# Minibinder design against a PHLOEM PROTEIN 2-LIKE A9-like protein

The site posed a problem of mixed chemistry. Tryptophans and tyrosines offered broad surfaces for nonpolar packing, but a glutamate and several lysines lay among them, so a binder had to cover the rings while accommodating charges of both signs. The target was the PHLOEM PROTEIN 2-LIKE A9-like protein from Papaveroideae, and the binder was a 66-residue minibinder with three helices. All structures, and all gains, losses and neutral effects, were computed rather than measured.

Target sequence: MTSDPHYKAKAYKKVLEKEEEFHIKPWELSVVWGKDKRYWSVPDPNDTRKDPHIELLQVSWLEVTGSIKLKDFAKPGKYNVSFRIGMKKDAFGWSGMPVYIMAKIGKKGKYIWRSANIAHKDDSTNFEIPEGAPLQIDIPDPDDCIEDEELHFGLYEVWKGRWKGGLQIYEAIIKPAETKIKIASN

Starting design: GPLEILFLRVEIDNHRDQTDDEGKSEKFEQILDEFRAGIQDNAGNRRKHREVMREARRKIREVRAQ

This is the structural model for those sequences.
């Protein structure tokens, strides 16, 4: 097992002065089967590439989750939850059924979700999912919640029960719904 | 239907997270781990997946009855 807690430095999660974005790298996510090299290729901490990713070799149960303390958000409000992913040339098992991006506030909250179809032939493209209607969630004021309450989110494909692979996961992204693009630069 | 595995996964998750009994919470976590493993180990086998789901539901009922 290789780990580098300092690689998780929070300073790298922000995008410039006016954006309060979280960019959660794969080593900060919980990946079911993620320590099993038959199923996932996980970056070596000595990998100096600027944009590392985990690579799904094959699973029948895709579940990649994370959480963020509500108090770590600069402000309450509407946020979009997405994953930045890629599809390898030899990706398989994705046609016919979507994946789900799901989120909830607190362990006892209700899940909200969006689906995404990710069967693509262009393996060199990385992109955000969901691509259509965003997965938008209201981040409450942490003072109105229990101590250390969290946003919980994840990427799931568990219903097919068949082998799938060739998915690359670069990051999870949680960003303000109204400031996720640079509209003011026009 | 095609979403039954996801719904059961969410159901187990809810039981684990809704109980204040740490012993029950741990048992639901173990049920979820076993459910994941059963689905993964029997990829592509619909009959085995139905058996795995039936076993998970049985275990849920047992924990809830305690």
């Amino acid at each position: 097992m290789t780990s580098d807690p300092h690689y998780k430095a929070k300073a790298y999660k922000k995008v410039l002065e006016k954006e309060e974005e979280f960019h959660i790298k794969p080593w900060e996510l919980s990946v079911v089967w993620g320590k099993d090299k038959r199923y996932w290729s996980v970056p070596d901490p000595n990998d100096t590439r600027k944009d590392p990713h985990i690579e799904l070799l094959q699973v029948s149960w895709l579940e990649v989750t994370g959480s963020i303390k509500l108090k770590d958000f600069a402000k309450p409000g509407k946020y979009n939850v997405s994953f930045r992913i890629g599809m390898k040339k030899d990706a398989f098992g994705w046609s016919g059924m979507p994946v789900y991006i799901m989120a909830k506030i607190g362990k006892k909250g209700k899940y909200i979700w969006r689906s995404a179809n990710i069967a693509h032939k262009d393996d060199s493209t990385n992109f955000e999912i969901p691509e259509g209607a965003p997965l938008q969630i209201d981040i409450p004021d942490p003072d109105d919640c229990i101590e250390d309450e969290e946003l919980h989110f994840g990427l799931y494909e568990v219903w097919k029960g068949r082998w799938k692979g060739g998915l690359q996961i670069y990051e999870a992204i949680i960003k303000p719904a109204e400031t996720k693009i640079k509209i003011a630069s026009n | 239907g095609p979403l039954e595995i996801l719904f059961l996964r969410v159901e187990i998750d809810n039981h684990r997270d809704q109980t204040d009994d740490e012993g029950k919470s741990e048992k639901f976590e173990q049920i979820l781990d076993e459910f994941r493993a059963g689905i993964q180990d029997n990829a592509g086998n619909r009959r085995k997946h139905r058996e795995v789901m039936r076993e998970a539901r049985r275990k849920i009922r047992e924990v809830r009855a305690q």

At the start, binder helix 1 ran from target W159 and W61 toward target K104, K107 and K108. Helix 2 met target V32, W33, the stretch from V59 to E63, and W163. Each candidate made one replacement in the working design, meaning the best design up to that point.

1. L3F changed a loop residue near the binder's N terminus, where leucine rested against target W159. The variant's predicted binding paralleled that of the working design. Phenylalanine kept W159 and reached target Y100, while binder Q18 gained a hydrogen bond to the backbone of target K108. The extra contact apparently added little, and L3 stayed.

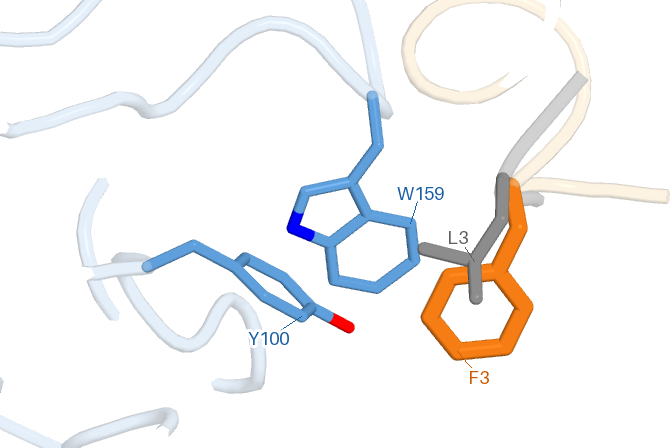
L3F with target Y100 and W159, showing the old side chain in gray, the new one in orange and target residues in blue. Here and below, any dashes link polar atoms that lie close in one sampled model; the text counts only contacts that most of the models share.

2. D13K reversed a charge on helix 1, where aspartate formed a salt bridge with target K104 and a hydrogen bond to target Y111. Next to the working design, the variant was predicted to bind far worse. The lysine only grazed Y111, and binder L6 lost contact with target W159. With binder R9 one turn away and already paired with target E63, the new positive charge probably faced repulsion without an acidic partner to compensate. The replacement was dropped.

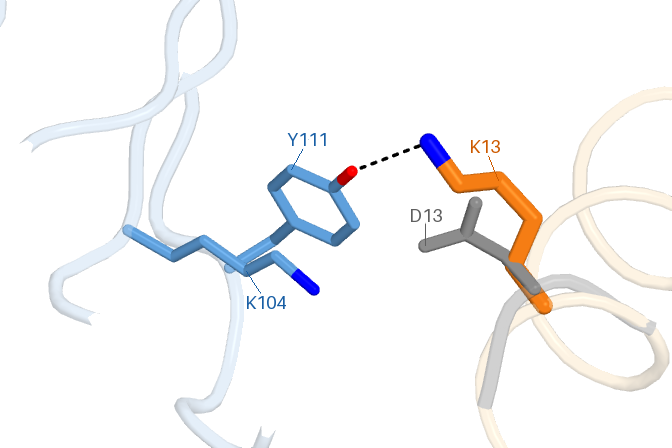
D13K with target K104 and Y111.

3. R36N shortened and neutralized a helix 2 arginine that lay against target V32, W33 and W61 and formed a salt bridge with target E63. It greatly weakened predicted binding. The variant could not be placed reliably on the target, so its contacts were unknown. Asparagine presumably lacked both the reach to cover the tryptophans and the charge to pair with the glutamate, and R36 was retained.

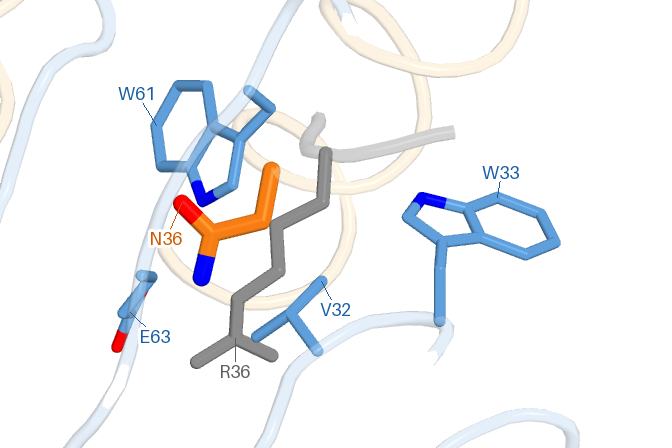
R36N with target V32, W33, W61 and E63.

4. A37E put an acid on helix 2, in place of an alanine that only brushed target W33. Introducing it brought no real shift in predicted binding. Glutamate stayed just as marginal, although binder Q40 gained a hydrogen bond to W33. The position seemed to lie at the rim of the interface, and A37 stayed.

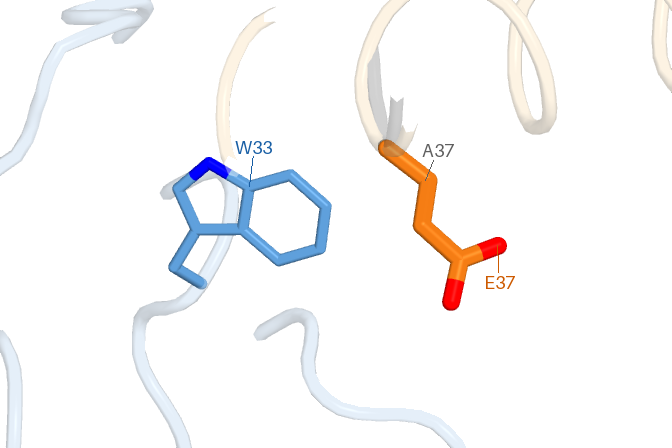
A37E with target W33.

5. R9M removed a charge from helix 1, where arginine contacted target W61 and Y156 and formed a salt bridge with target E63. In predicted binding, the variant outperformed the working design. Methionine kept both aromatic contacts and added target V158. Elsewhere, binder Q18 gained a hydrogen bond to the backbone of target K108, while binder I5 and V10 lost touch with target W61 and Y111, respectively. A flexible nonpolar chain probably suited this patch better, and the salt bridge may have been dispensable because binder R36 also paired with E63. R9M was carried forward.

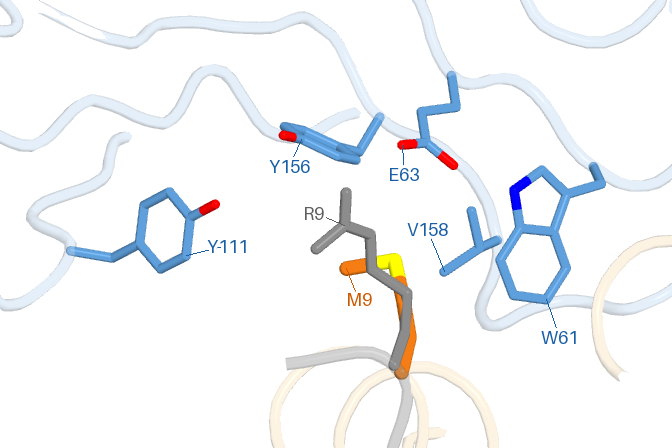
R9M with target W61, E63, Y111, Y156 and V158.

6. L6F enlarged a helix 1 leucine that now touched target V158 and W159. Compared with the working design, the variant was predicted to bind about equally well. The ring held both contacts and extended to target M102. There was evidently room for more bulk but little reward for it, so L6 stayed.

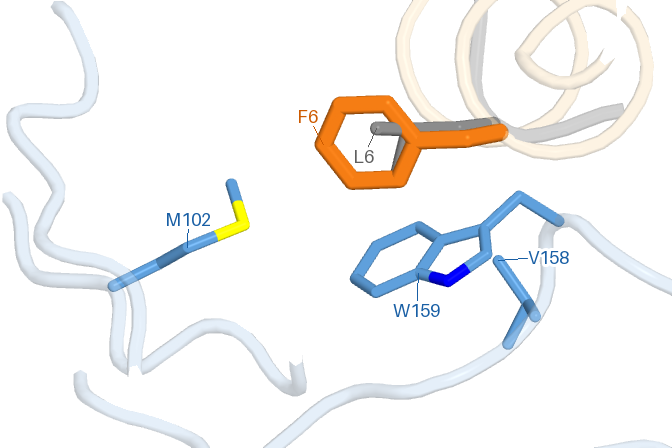
L6F with target M102, V158 and W159.

7. D13K was made in the design carrying M9, where aspartate still paired with target K104 and hydrogen-bonded to target Y111. The replacement strengthened predicted binding. Lysine exchanged those interactions for a salt bridge with target E63, and binder V10 regained contact with Y111. This candidate differed from candidate 2 only at position 9, so the effect of K13 depended on that neighbor. Removing R9 had probably relieved repulsion along the helix and opened access to E63. The working design now carried both R9M and D13K.

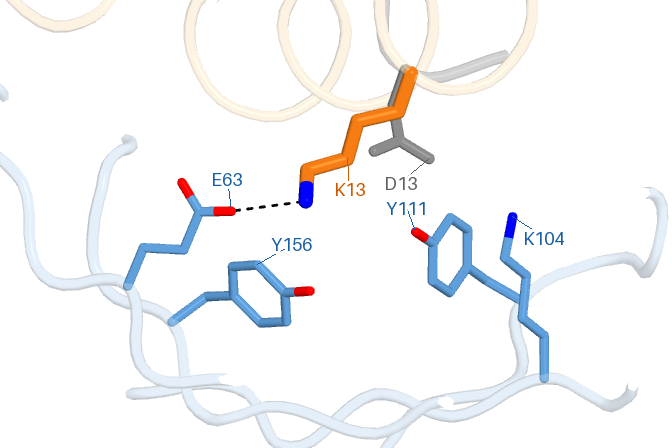
D13K with target E63, K104, Y111 and Y156.

8. D17E lengthened a helix 1 acid that formed a salt bridge with target K104 and leaned on target K107. The result was no appreciable shift in computed binding. Glutamate preserved both interactions, but the surroundings rearranged. Binder K13 gained a hydrogen bond to target Y156, binder Q40 settled against target S60, and binder Q18 moved its hydrogen bond from the backbone of target K108 to that of K107. Meanwhile, binder D20 lost a salt bridge with K108, and binder I39 lost its backbone hydrogen bond to S60. These changes may have canceled out, and D17 stayed.

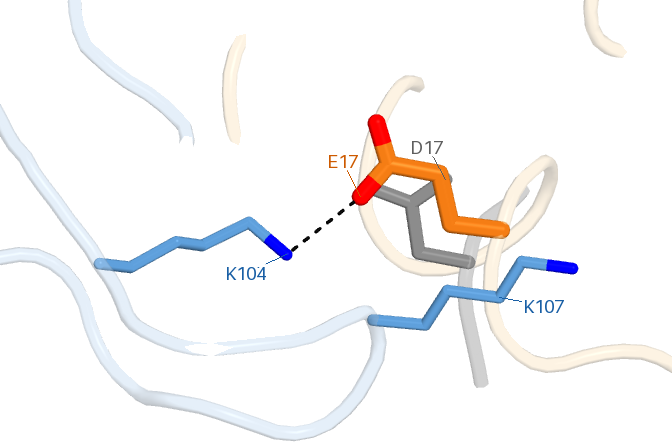
D17E with target K104 and K107.

9. V10I added a carbon to a helix 1 valine that sat against target Y111. The variant's modeled binding matched that of the working design. Isoleucine kept Y111 and also touched target M102. As with L6F, reaching that methionine seemed to offer little, and V10 was retained.

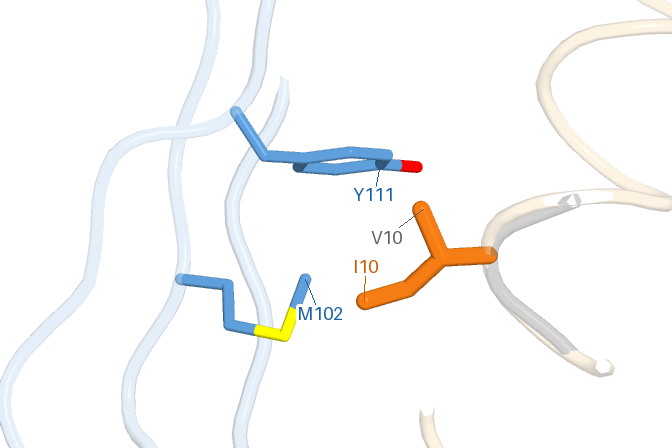
V10I with target M102 and Y111.

10. A37K placed a positive charge on helix 2, where alanine made only glancing contact with target W33. Next to the working design, the variant was expected to bind about as well. Lysine also did no more than skim W33. Since neither charge mattered here, the side chain probably pointed mostly toward solvent, and A37 stayed.

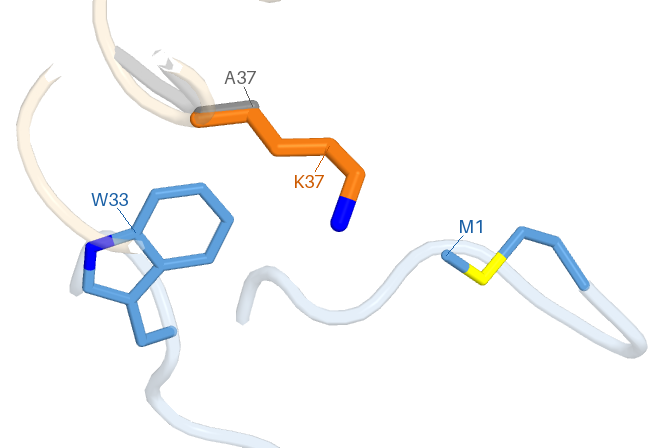
A37K with target M1 and W33.

11. I39V trimmed a helix 2 residue whose side chain met target W61 and whose backbone hydrogen-bonded to target S60. It left predicted binding essentially unchanged. Valine maintained both interactions, probably because the smaller branched chain still reached the ring and the hydrogen bond needed no particular side chain. I39 was kept.

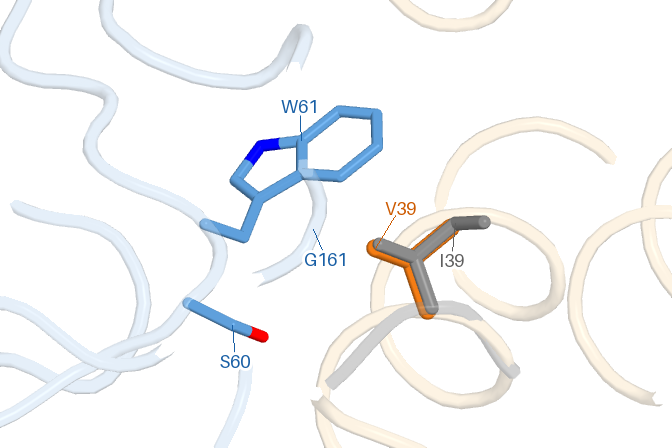
I39V with target S60, W61 and G161.

12. F35P put proline into helix 2, replacing a phenylalanine that rested on target W61. Introducing it produced a steep decline in predicted binding. No dependable bound arrangement emerged. Proline lacks the backbone amide hydrogen that a helix uses, so it may have distorted the segment carrying binder R36 and Q40. That effect could not be separated from the loss of the aromatic ring, and F35 stayed.

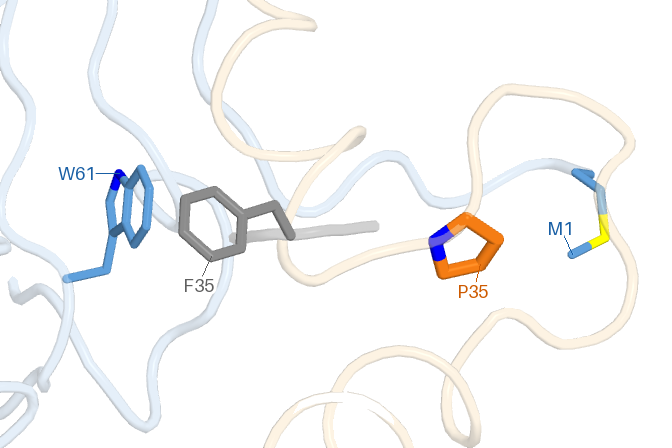
F35P, with the variant superimposed on the earlier design's pose, beside target M1 and W61.

13. Q40K replaced a helix 2 glutamine nestled against target W33, V59 and W163. That glutamine also hydrogen-bonded to target W33 and S60 and to the target backbone at S60 and W61. The variant underperformed the working design in predicted binding. Lysine retained only packing against W33, and binder I39 lost its backbone hydrogen bond to S60. The pocket probably favored an amide, which both donates and accepts hydrogen bonds, over a charged group that can only donate. Q40 was retained.

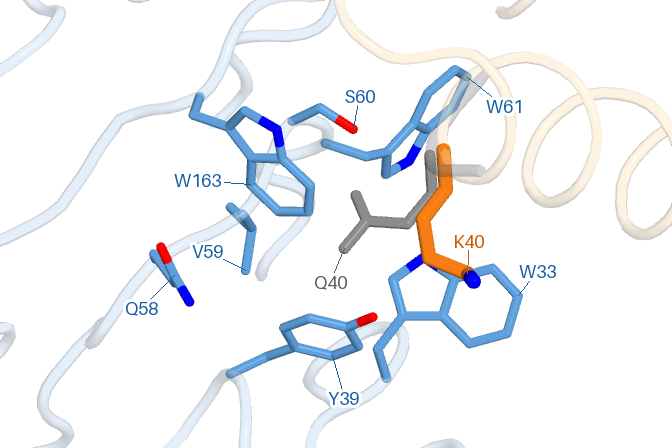
Q40K with target W33, Y39, Q58, V59, S60, W61 and W163.

14. L6Q put a polar side chain on helix 1, where leucine by then contacted only target V158. Relative to the working design, the variant was predicted to bind about equally well. Glutamine kept V158 and reached target Y100. Together with L6F, this suggested that position 6 was not selective about size or polarity, and L6 stayed.

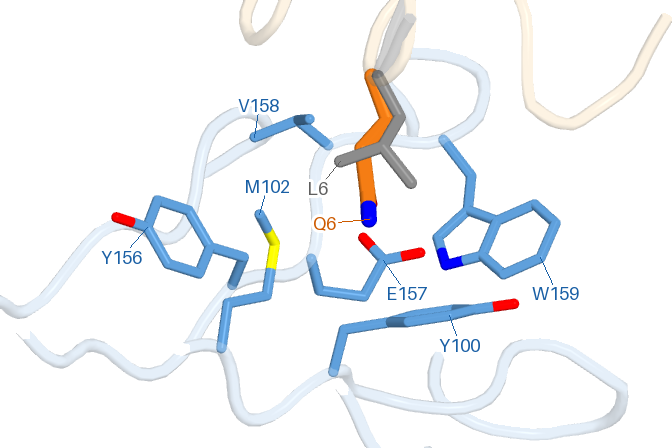
L6Q with target Y100, M102, Y156, E157, V158 and W159.

15. I5V shortened a helix 1 isoleucine that lay against target W61, V158 and W159. The replacement left computed binding about where it was. Valine held W61 and V158 but no longer reached W159, which suggested that this contact contributed little. I5 was kept.

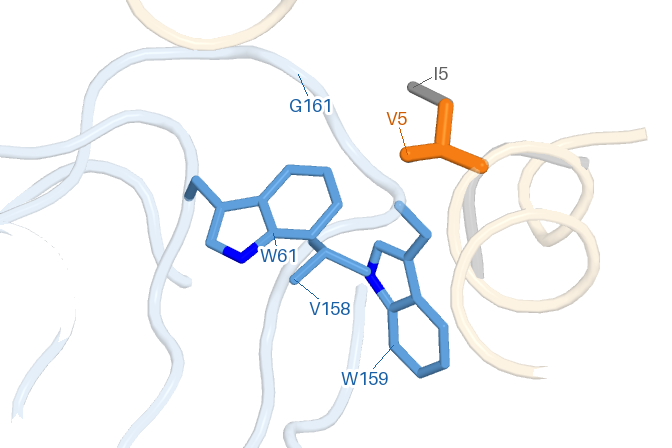
I5V with target W61, V158, W159 and G161.

16. R36M put a long, uncharged side chain in place of the helix 2 arginine that covered target V32, W33 and W61 and paired with target E63. What followed was a decline in predicted binding. Methionine kept V32 and W61 and added target P5, but lost W33 and the salt bridge. Binder I39 and Q40 lost hydrogen bonding to target S60, although Q40 now packed against it. Binder D33 also gained contact with target H6, and binder D41 hydrogen-bonded to the backbone of target S3. The decline was milder than that from R36N in the starting design, suggesting that arginine's length and charge both mattered. R36 stayed.

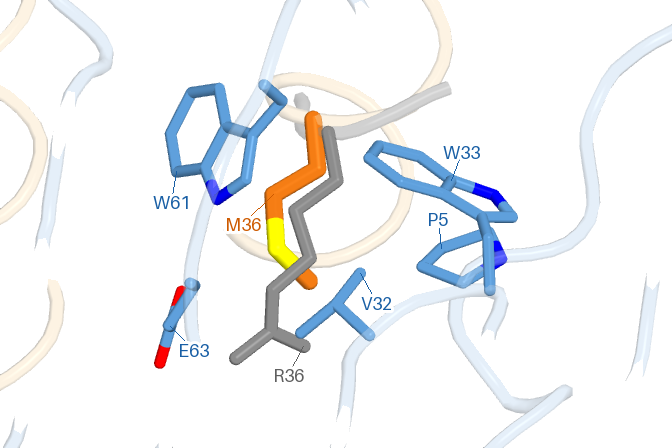
R36M with target P5, V32, W33, W61 and E63.

The best design overall was candidate 7, carrying R9M and D13K. It was predicted to bind far better than the starting design, and its interface was modeled with confidence.

Final design: GPLEILFLMVEIKNHRDQTDDEGKSEKFEQILDEFRAGIQDNAGNRRKHREVMREARRKIREVRAQ

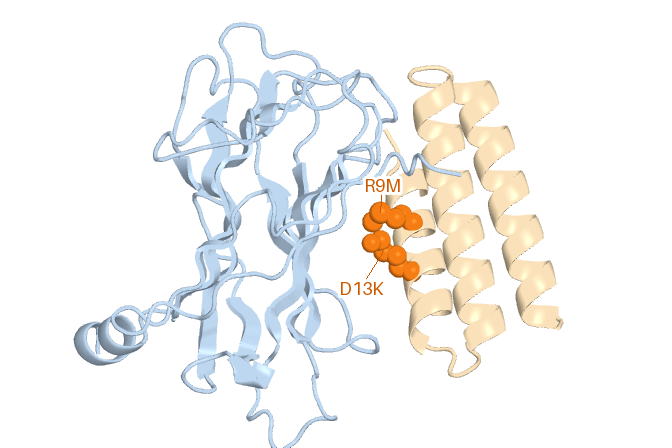
The whole final complex, with the target in pale blue, the binder in pale orange and the side chains changed by R9M and D13K as orange spheres.

The predictions favored a binder that surrounded target W61 with packing and supplied positive partners for target E63. On helix 2, this meant a long, positively charged arginine at position 36 and a hydrogen-bonding glutamine at position 40, with F35 lying against W61. On helix 1, it meant nonpolar methionine at position 9 and, once that was present, lysine at position 13. Either acid served at binder position 17 opposite target K104. Binder positions 3, 5, 6, 10, 37 and 39 tolerated the replacements tried, and extra contact with target Y100 or M102 brought no clear benefit.

The predictions disfavored proline at binder position 35, uncharged replacements for R36, and lysine at position 40. They also disfavored K13 alongside R9, where the two positive side chains probably competed for the same target glutamate.